The target is a YopX family protein from Brevibacillus.

Target sequence: MREIKFRAWDKEDKYMLDWEMIKIDVEYSLNQLLEMNRFDIMQFTGLYDMYANEVYESDVVKGHYWNAKGRNRIIGVVQYRGNQIVIAGVKQYQGIFVPLDPLCKVIGNIHENPDLLGV

Starting binder sequence: MSPATRRLIRELERMIRAIDEYLIDSREAIAKIEAKGGSRKNKRAVAQFQKFMAKNKERQAELKVLLKAARAQ

Predicted complex (target, then binder):
Amino acid sequence: MREIKFRAWDKEDKYMLDWEMIKIDVEYSLNQLLEMNRFDIMQFTGLYDMYANEVYESDVVKGHYWNAKGRNRIIGVVQYRGNQIVIAGVKQYQGIFVPLDPLCKVIGNIHENPDLLGV
Amino acid sequence: MSPATRRLIRELERMIRAIDEYLIDSREAIAKIEAKGGSRKNKRAVAQFQKFMAKNKERQAELKVLLKAARAQ
Repeated sequence: MREIKFRAWDKEDKYMLDWEMIKIDVEYSLNQLLEMNRFDIMQFTGLYDMYANEVYESDVVKGHYWNAKGRNRIIGVVQYRGNQIVIAGVKQYQGIFVPLDPLCKVIGNIHENPDLLGV
Repeated sequence: MSPATRRLIRELERMIRAIDEYLIDSREAIAKIEAKGGSRKNKRAVAQFQKFMAKNKERQAELKVLLKAARAQ
């Protein structure tokens, strides 16, 4: 069974609250964080990358996909699309959506590393 | 042999090789994770790689059956 946990980006103070901080937070509950416009909430995907780092929604990853031309690289943002977890390509990979696979490396996230998105 | 059959054979060969590389990379990832120790997180990551490897080995076996059939035409 998948572990259910989150992290939260504080848009006001510009820092990431991990799951341990959210669970023990005496100021705000998870439900309050979800309703506040101040926080962007991101779910743990249940997957680990090739270094055993936890992969969260909105992480930026270096990953791969396979087609008739063989193995291809992709850099993209981890997103939920329906009931599936995908890498949504950025920059030269825009428009490519592939299933998240553990043969990837988390290199940042959209909040702490916006420059990875191609600006 | 027809041009279409030759293209299919080349595509199957590429896919089989890509899965070989996938399996090699997965074994390398497992080795690196195990070298960090036996934490619960690391054990979960290794088990996950083993599950994905098994699925890809099954897929590769299916591709090899198709390749054998294409070569026999």

Every structure and outcome described here is a computed view of the interface, and none is a laboratory measurement.

The first candidate carries R44->Y, in the binder's second helix, and is predicted to bind far less avidly than the starting design. The binder's R44 forms a salt bridge with target E3 and rests against target Y48. With tyrosine in its place, no reliable bound arrangement emerges. A broad, rigid ring may fit poorly beside the target's own tyrosine, although this candidate alone cannot separate shape from charge. The starting design remains the best so far.

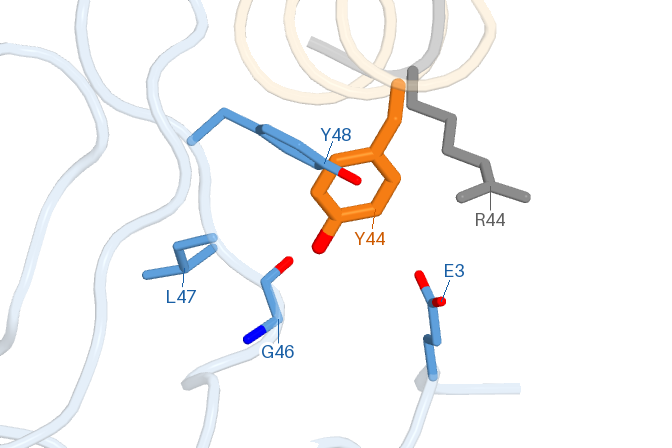
R44->Y overlaid on the earlier pose, with the old side chain in gray, the new one in orange and target E3, G46, L47 and Y48 in blue. Each close-up shows one of several predicted models, with close polar atoms joined by dashes; the text follows the consensus of the predictions, so the two can differ.

With M15->S, in the first helix, the binder should by prediction hold the target about as well as before. The methionine lies against target A68, whereas the shorter serine finds no lasting partner, and binder A29 also loses its contact with target M50. Neither contact appears to contribute much in this setting. The change is not kept.

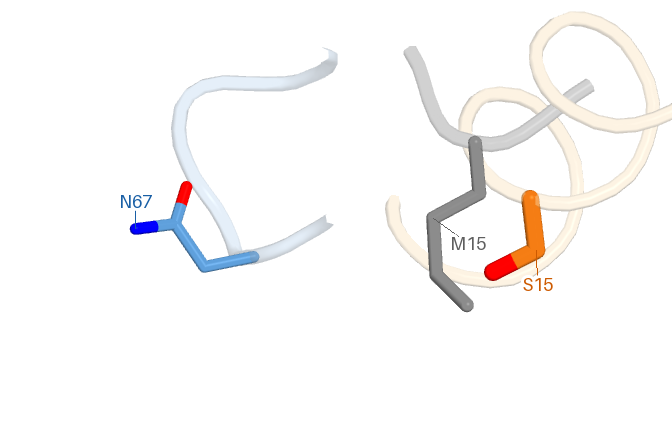
M15->S beside target N67.

The next candidate combines Y22->F in the first helix with Q48->R in the second, and ranks far below the best design so far for predicted binding. Binder Y22 hydrogen-bonds to target D101 and lies against W66, D101 and L103. Binder Q48 hydrogen-bonds to the backbone of target G46 and Y48 while touching L47 and P102. The variant cannot be placed with confidence. Both changes alter hydrogen-bonding groups, so either could be responsible, and neither is kept.

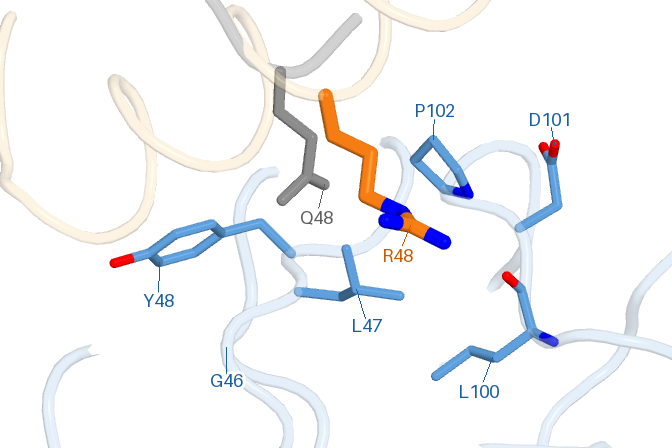
Q48->R overlaid on the earlier pose, among target G46, L47, Y48 and L100 to P102.

When Q48->R is made alone, the modelled grip on the target loosens sharply. No dependable pose remains, so this change is damaging even with binder Y22 intact. Glutamine's neutral amide can both donate and accept hydrogen bonds, which suits the exposed backbone of a target loop. Arginine is longer, charged and only a donor, and probably cannot reproduce that geometry.

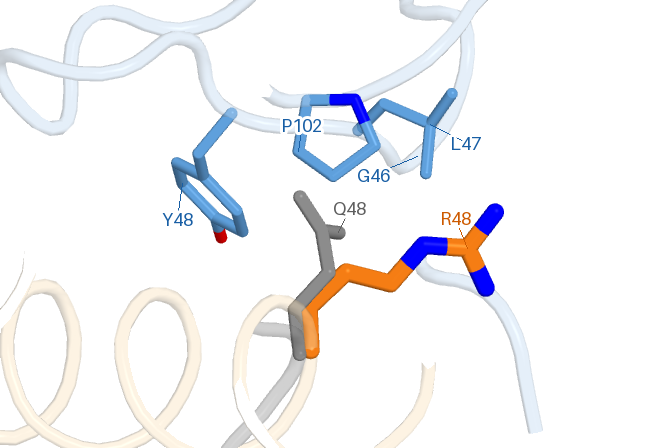
Q48->R superimposed on the earlier pose, near target G46, L47, Y48 and P102.

A candidate pairing R14->G in the first helix with Q48->Y is expected to bind much less avidly than the best design so far. Binder R14 normally leans on target K69. Glycine removes that side chain and tends to destabilize helices, while tyrosine replaces the backbone-binding amide with a large ring. The bound arrangement is uncertain, and the loss cannot be divided between the two changes.

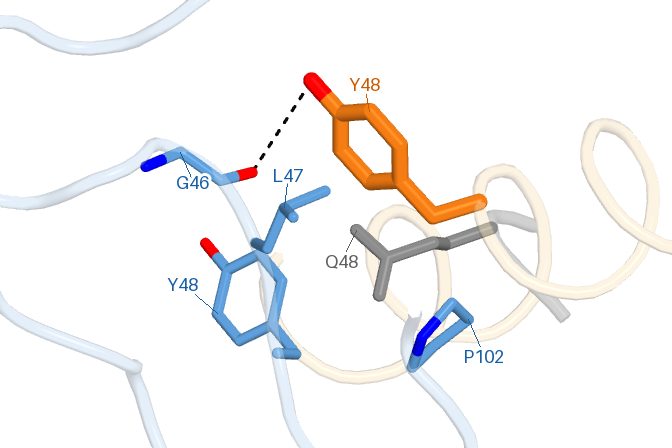
Q48->Y with target G46, L47, Y48 and P102.

The F52->Q variant, altered in the second helix, should bind far less tightly than the best design so far, according to the prediction. Binder F52 sets its ring against target L47 and P102, both nonpolar. The glutamine variant has no well-defined position on the target, plausibly because a polar amide covers this patch poorly.

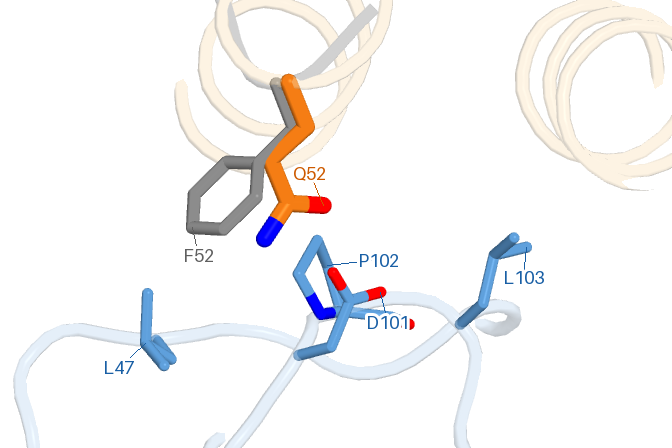
F52->Q overlaid on the earlier pose, beside target L47, D101, P102 and L103.

Two changes in the second helix, K43->Q and F49->L, come next, and together they rank above the best design so far for predicted binding. Binder position 43 has no persistent target contact as either lysine or glutamine. Binder F49 touches target D49, M50, P102 and L103, whereas the leucine touches only P102, so the contacts do not explain the gain. Leucine may fit more comfortably, or removing a positive charge may help, but neither change is tested alone. Both are carried forward.

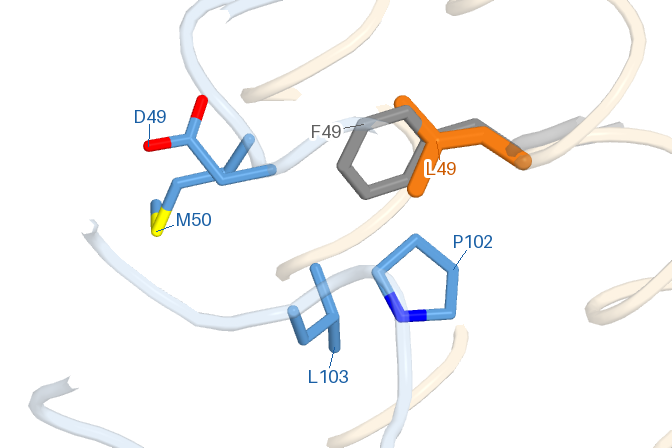
F49->L near target D49, M50, P102 and L103.

On this new background, Y22->F is tried alone, and the predicted grip loosens greatly. Phenylalanine retains the ring that lies against target W66, D101 and L103, but lacks the hydroxyl that can hydrogen-bond to D101. No convincing complex forms in the model. Since the two side chains differ only by that hydroxyl, its bond to the target's aspartate is probably an important anchor.

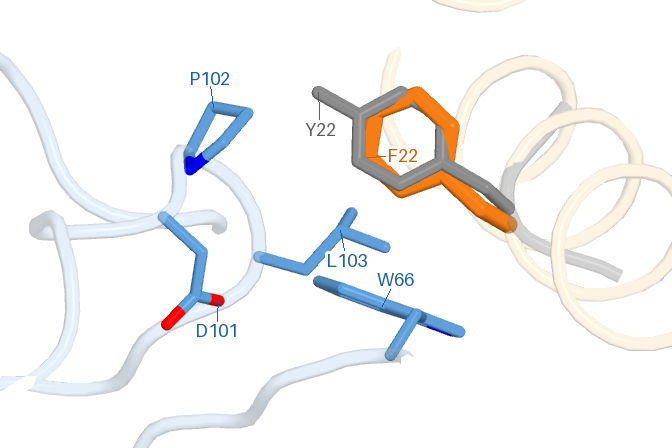
Y22->F among target W66, D101, P102 and L103.

The candidate with E11->D in the first helix and F52->R is predicted to bind far less avidly than the best design so far. Binder E11 rests on target A68, which the shorter aspartate only grazes. Binder F52, now lying against target L47, D101 and P102, gives way to an arginine that exchanges this packing for a salt bridge with D101. The new ion pair apparently does not repay what is lost, though the effects of the two changes cannot be separated.

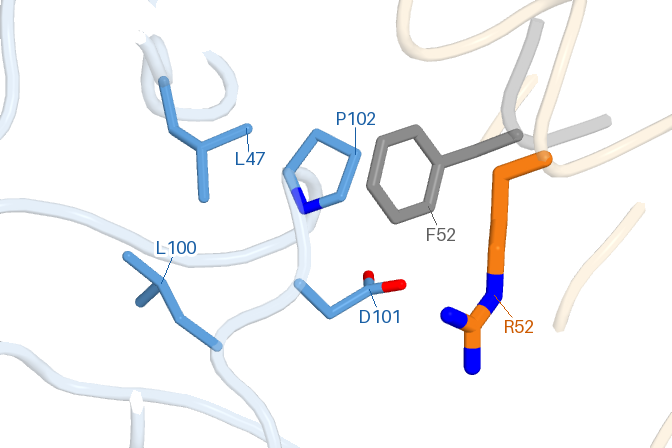
F52->R with target L47, L100, D101 and P102.

With E21->Q, in the first helix, computed binding is much weaker than in the best design so far. Binder E21 only brushes target W66 and R71, yet the glutamine variant cannot be positioned reliably. Such light contacts do not account for so large a loss. One possibility is that glutamate's negative charge attracts target R71, an effect that needs no close packing and disappears with a neutral amide.

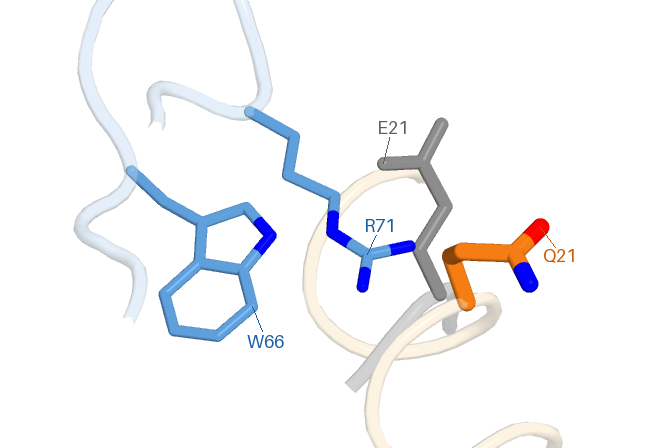
E21->Q superimposed on the earlier pose, beside target W66 and R71.

Compared with the best design so far, a candidate bearing both Q48->Y and F52->Q ranks far lower for predicted binding. It gives up the amide that bonds to the backbone of target G46 and Y48, along with the ring that covers target L47, D101 and P102. No trustworthy pose results. The pair still supplies one amide and one aromatic ring, which suggests that where each group sits matters more than overall composition.

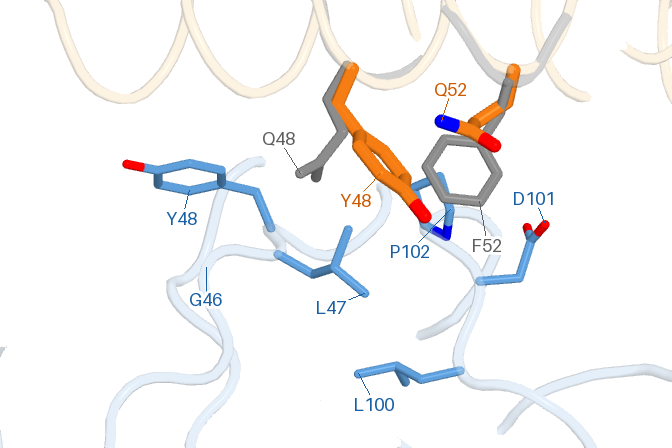
Q48->Y and F52->Q overlaid on the earlier pose, with target G46 to Y48 and L100 to P102.

With D25->W, in the first helix, the modelled grip slackens severely. Binder D25 makes a salt bridge with target R71 and touches L103, while the tryptophan variant has no clear docking position. Tryptophan both removes the charge complementary to the arginine and adds considerable bulk, and either could explain the result.

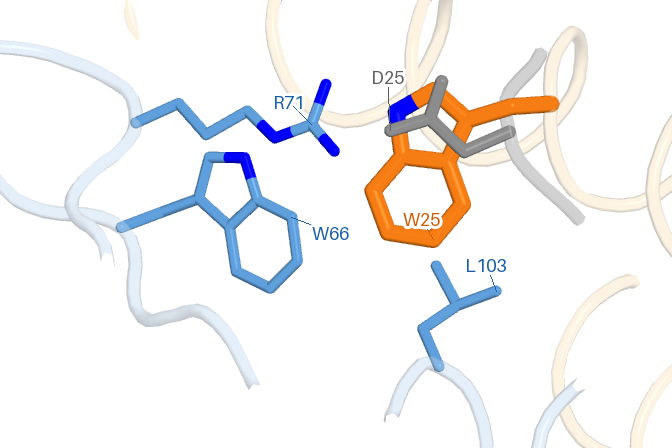
D25->W placed on the earlier pose, near target W66, R71 and L103.

The A29->Y variant, changed one turn farther along the same helix, is expected to bind far less avidly than the best design so far. Binder A29 makes only glancing contact with target M50 and L103, and with tyrosine the placement becomes uncertain. Light contact need not mean spare room: a gap that accepts a methyl group may be much too narrow for a ring.

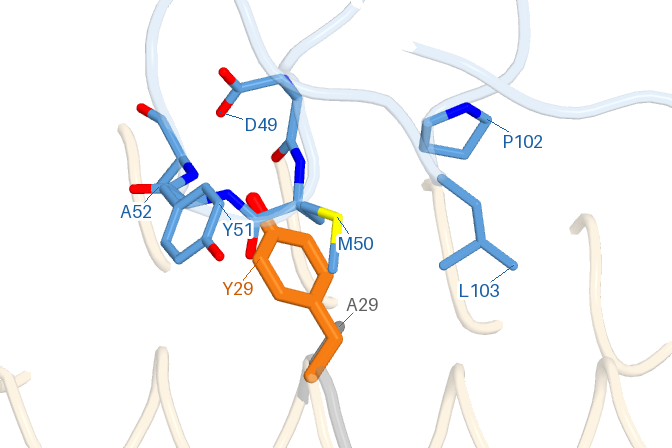
A29->Y overlaid on the earlier pose, among target D49 to A52, P102 and L103.

The F52->Y candidate should, by computation, bind much less tightly than the best design so far. It adds only a hydroxyl to the ring that meets target L47, D101 and P102, yet no reliable complex emerges. The hydroxyl may crowd the site, or it may be shielded from water without finding a hydrogen-bond partner.

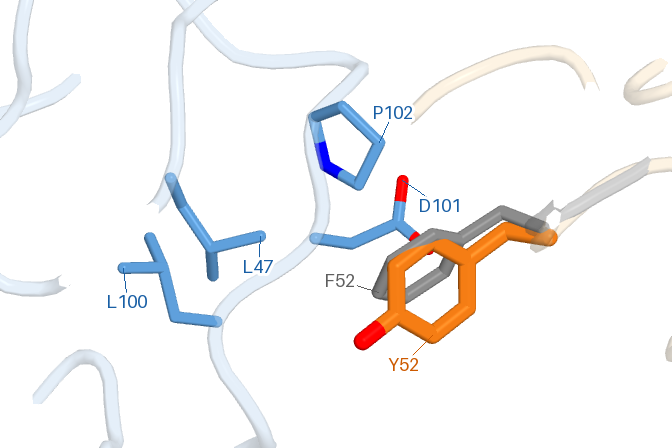
F52->Y superimposed on the earlier pose, beside target L47, L100, D101 and P102.

Set against the best design so far, F52->W ranks lower for predicted binding. Tryptophan keeps the contacts with target D101 and P102 but loses L47. Elsewhere, binder Q48 gains contact with target P102, while binder Y22 and I33 stop packing against target D101 and M50, respectively. The loss is milder than with glutamine or tyrosine, suggesting that a largely nonpolar ring suits the site but that a larger one shifts the surrounding fit. Phenylalanine stays.

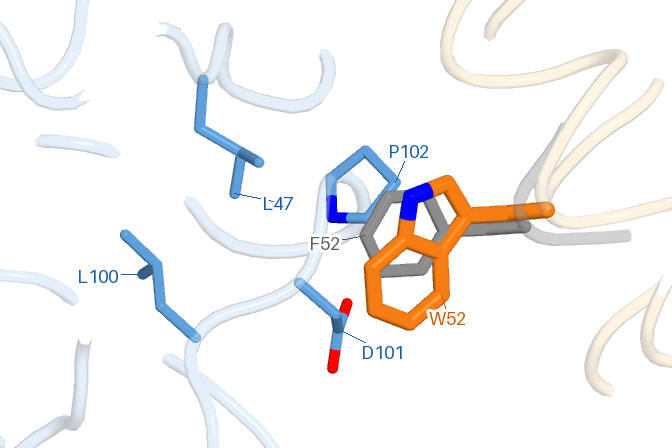
F52->W with target L47, L100, D101 and P102.

Under Q48->F, the predicted hold on the target weakens greatly. Phenylalanine cannot replace the glutamine's hydrogen bonds to the backbone of target G46 and Y48, and the variant settles into no dependable pose. Together with the arginine and tyrosine candidates, this points to a need for a modestly sized polar group at binder position 48.

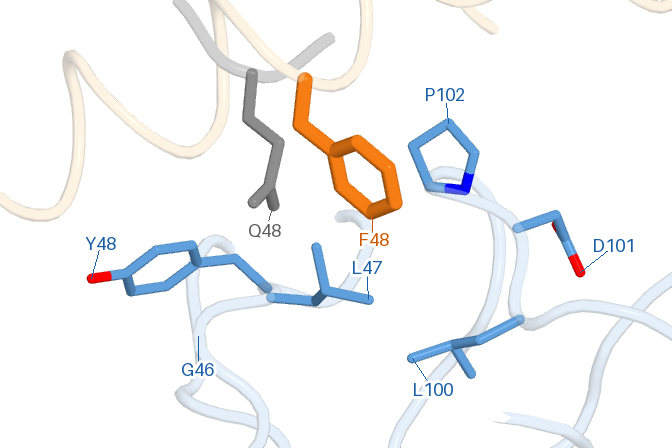
Q48->F overlaid on the earlier pose, with target G46 to Y48 and L100 to P102.

The L66->E variant, altered toward the end of the second helix, is predicted to bind more avidly than the best design so far. Neither leucine nor glutamate makes sustained contact with the target, so the interface offers no direct explanation. Glutamate might suit a water-facing position or favorably shift the binder's overall charge. The change is carried forward alongside K43->Q and F49->L.

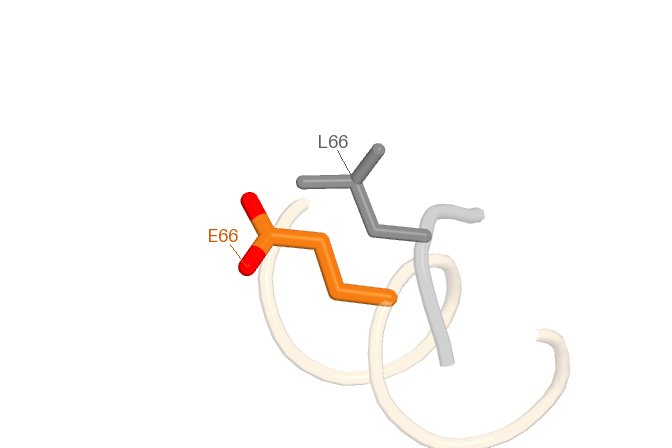
L66->E, with no target residue near enough to be drawn.

With R44->I, the binder is expected to bind more tightly than the best design so far. Isoleucine gives up the salt bridge to target E3 but still rests against target Y48. In the first helix, binder M15 and I19 gain contact with target W66, and binder A18 with target R71, while binder Y22 loses its contact with W66. The salt bridge thus appears dispensable, and the earlier loss with tyrosine more likely reflects that side chain's size or shape. The change is kept.

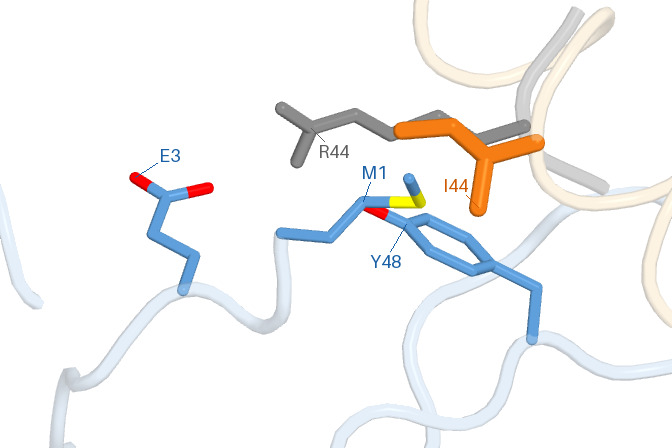
R44->I near target M1, E3 and Y48.

The best design overall carries K43->Q, R44->I, F49->L and L66->E. Its interface is modelled with confidence, and it ranks far above the starting design for predicted binding.

Final binder sequence: MSPATRRLIRELERMIRAIDEYLIDSREAIAKIEAKGGSRKNQIAVAQLQKFMAKNKERQAELKVELKAARAQ

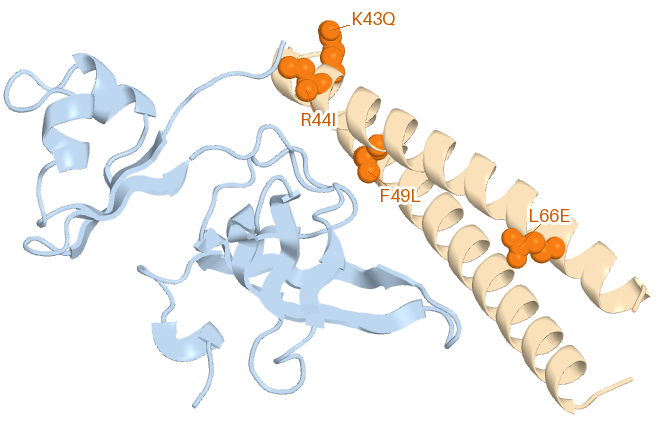
The whole final complex, with the target in pale blue, the binder in pale orange and the side chains that differ from the start as orange spheres.

The predictions favor a binder that meets this largely loop-built site with precisely placed polar groups and closely fitted nonpolar ones. On the first helix, that means Y22 with its hydroxyl for target D101, and the acidic E21 and D25 beside target R71. On the second, it means the amide of Q48 for the backbone of target G46 and Y48, and the plain phenyl ring of F52 against target D101 and P102.

Around these anchors, the favored design has a compact nonpolar I44 against target Y48, a small A29 beside target M50, and L49 against target P102 and L103, although that leucine is assessed only together with binder Q43. Binder M15, A18, I19, N56, R59 and L63 surround target W66, but their individual contributions there are not established. Away from the interface, glutamate is preferred to leucine at binder position 66. What the predictions disfavor in the binder is tyrosine at 29 or 44, tryptophan at 25, loss of the charge at 21 or the hydroxyl at 22, an aromatic ring or arginine at 48, and a more polar or larger replacement for F52.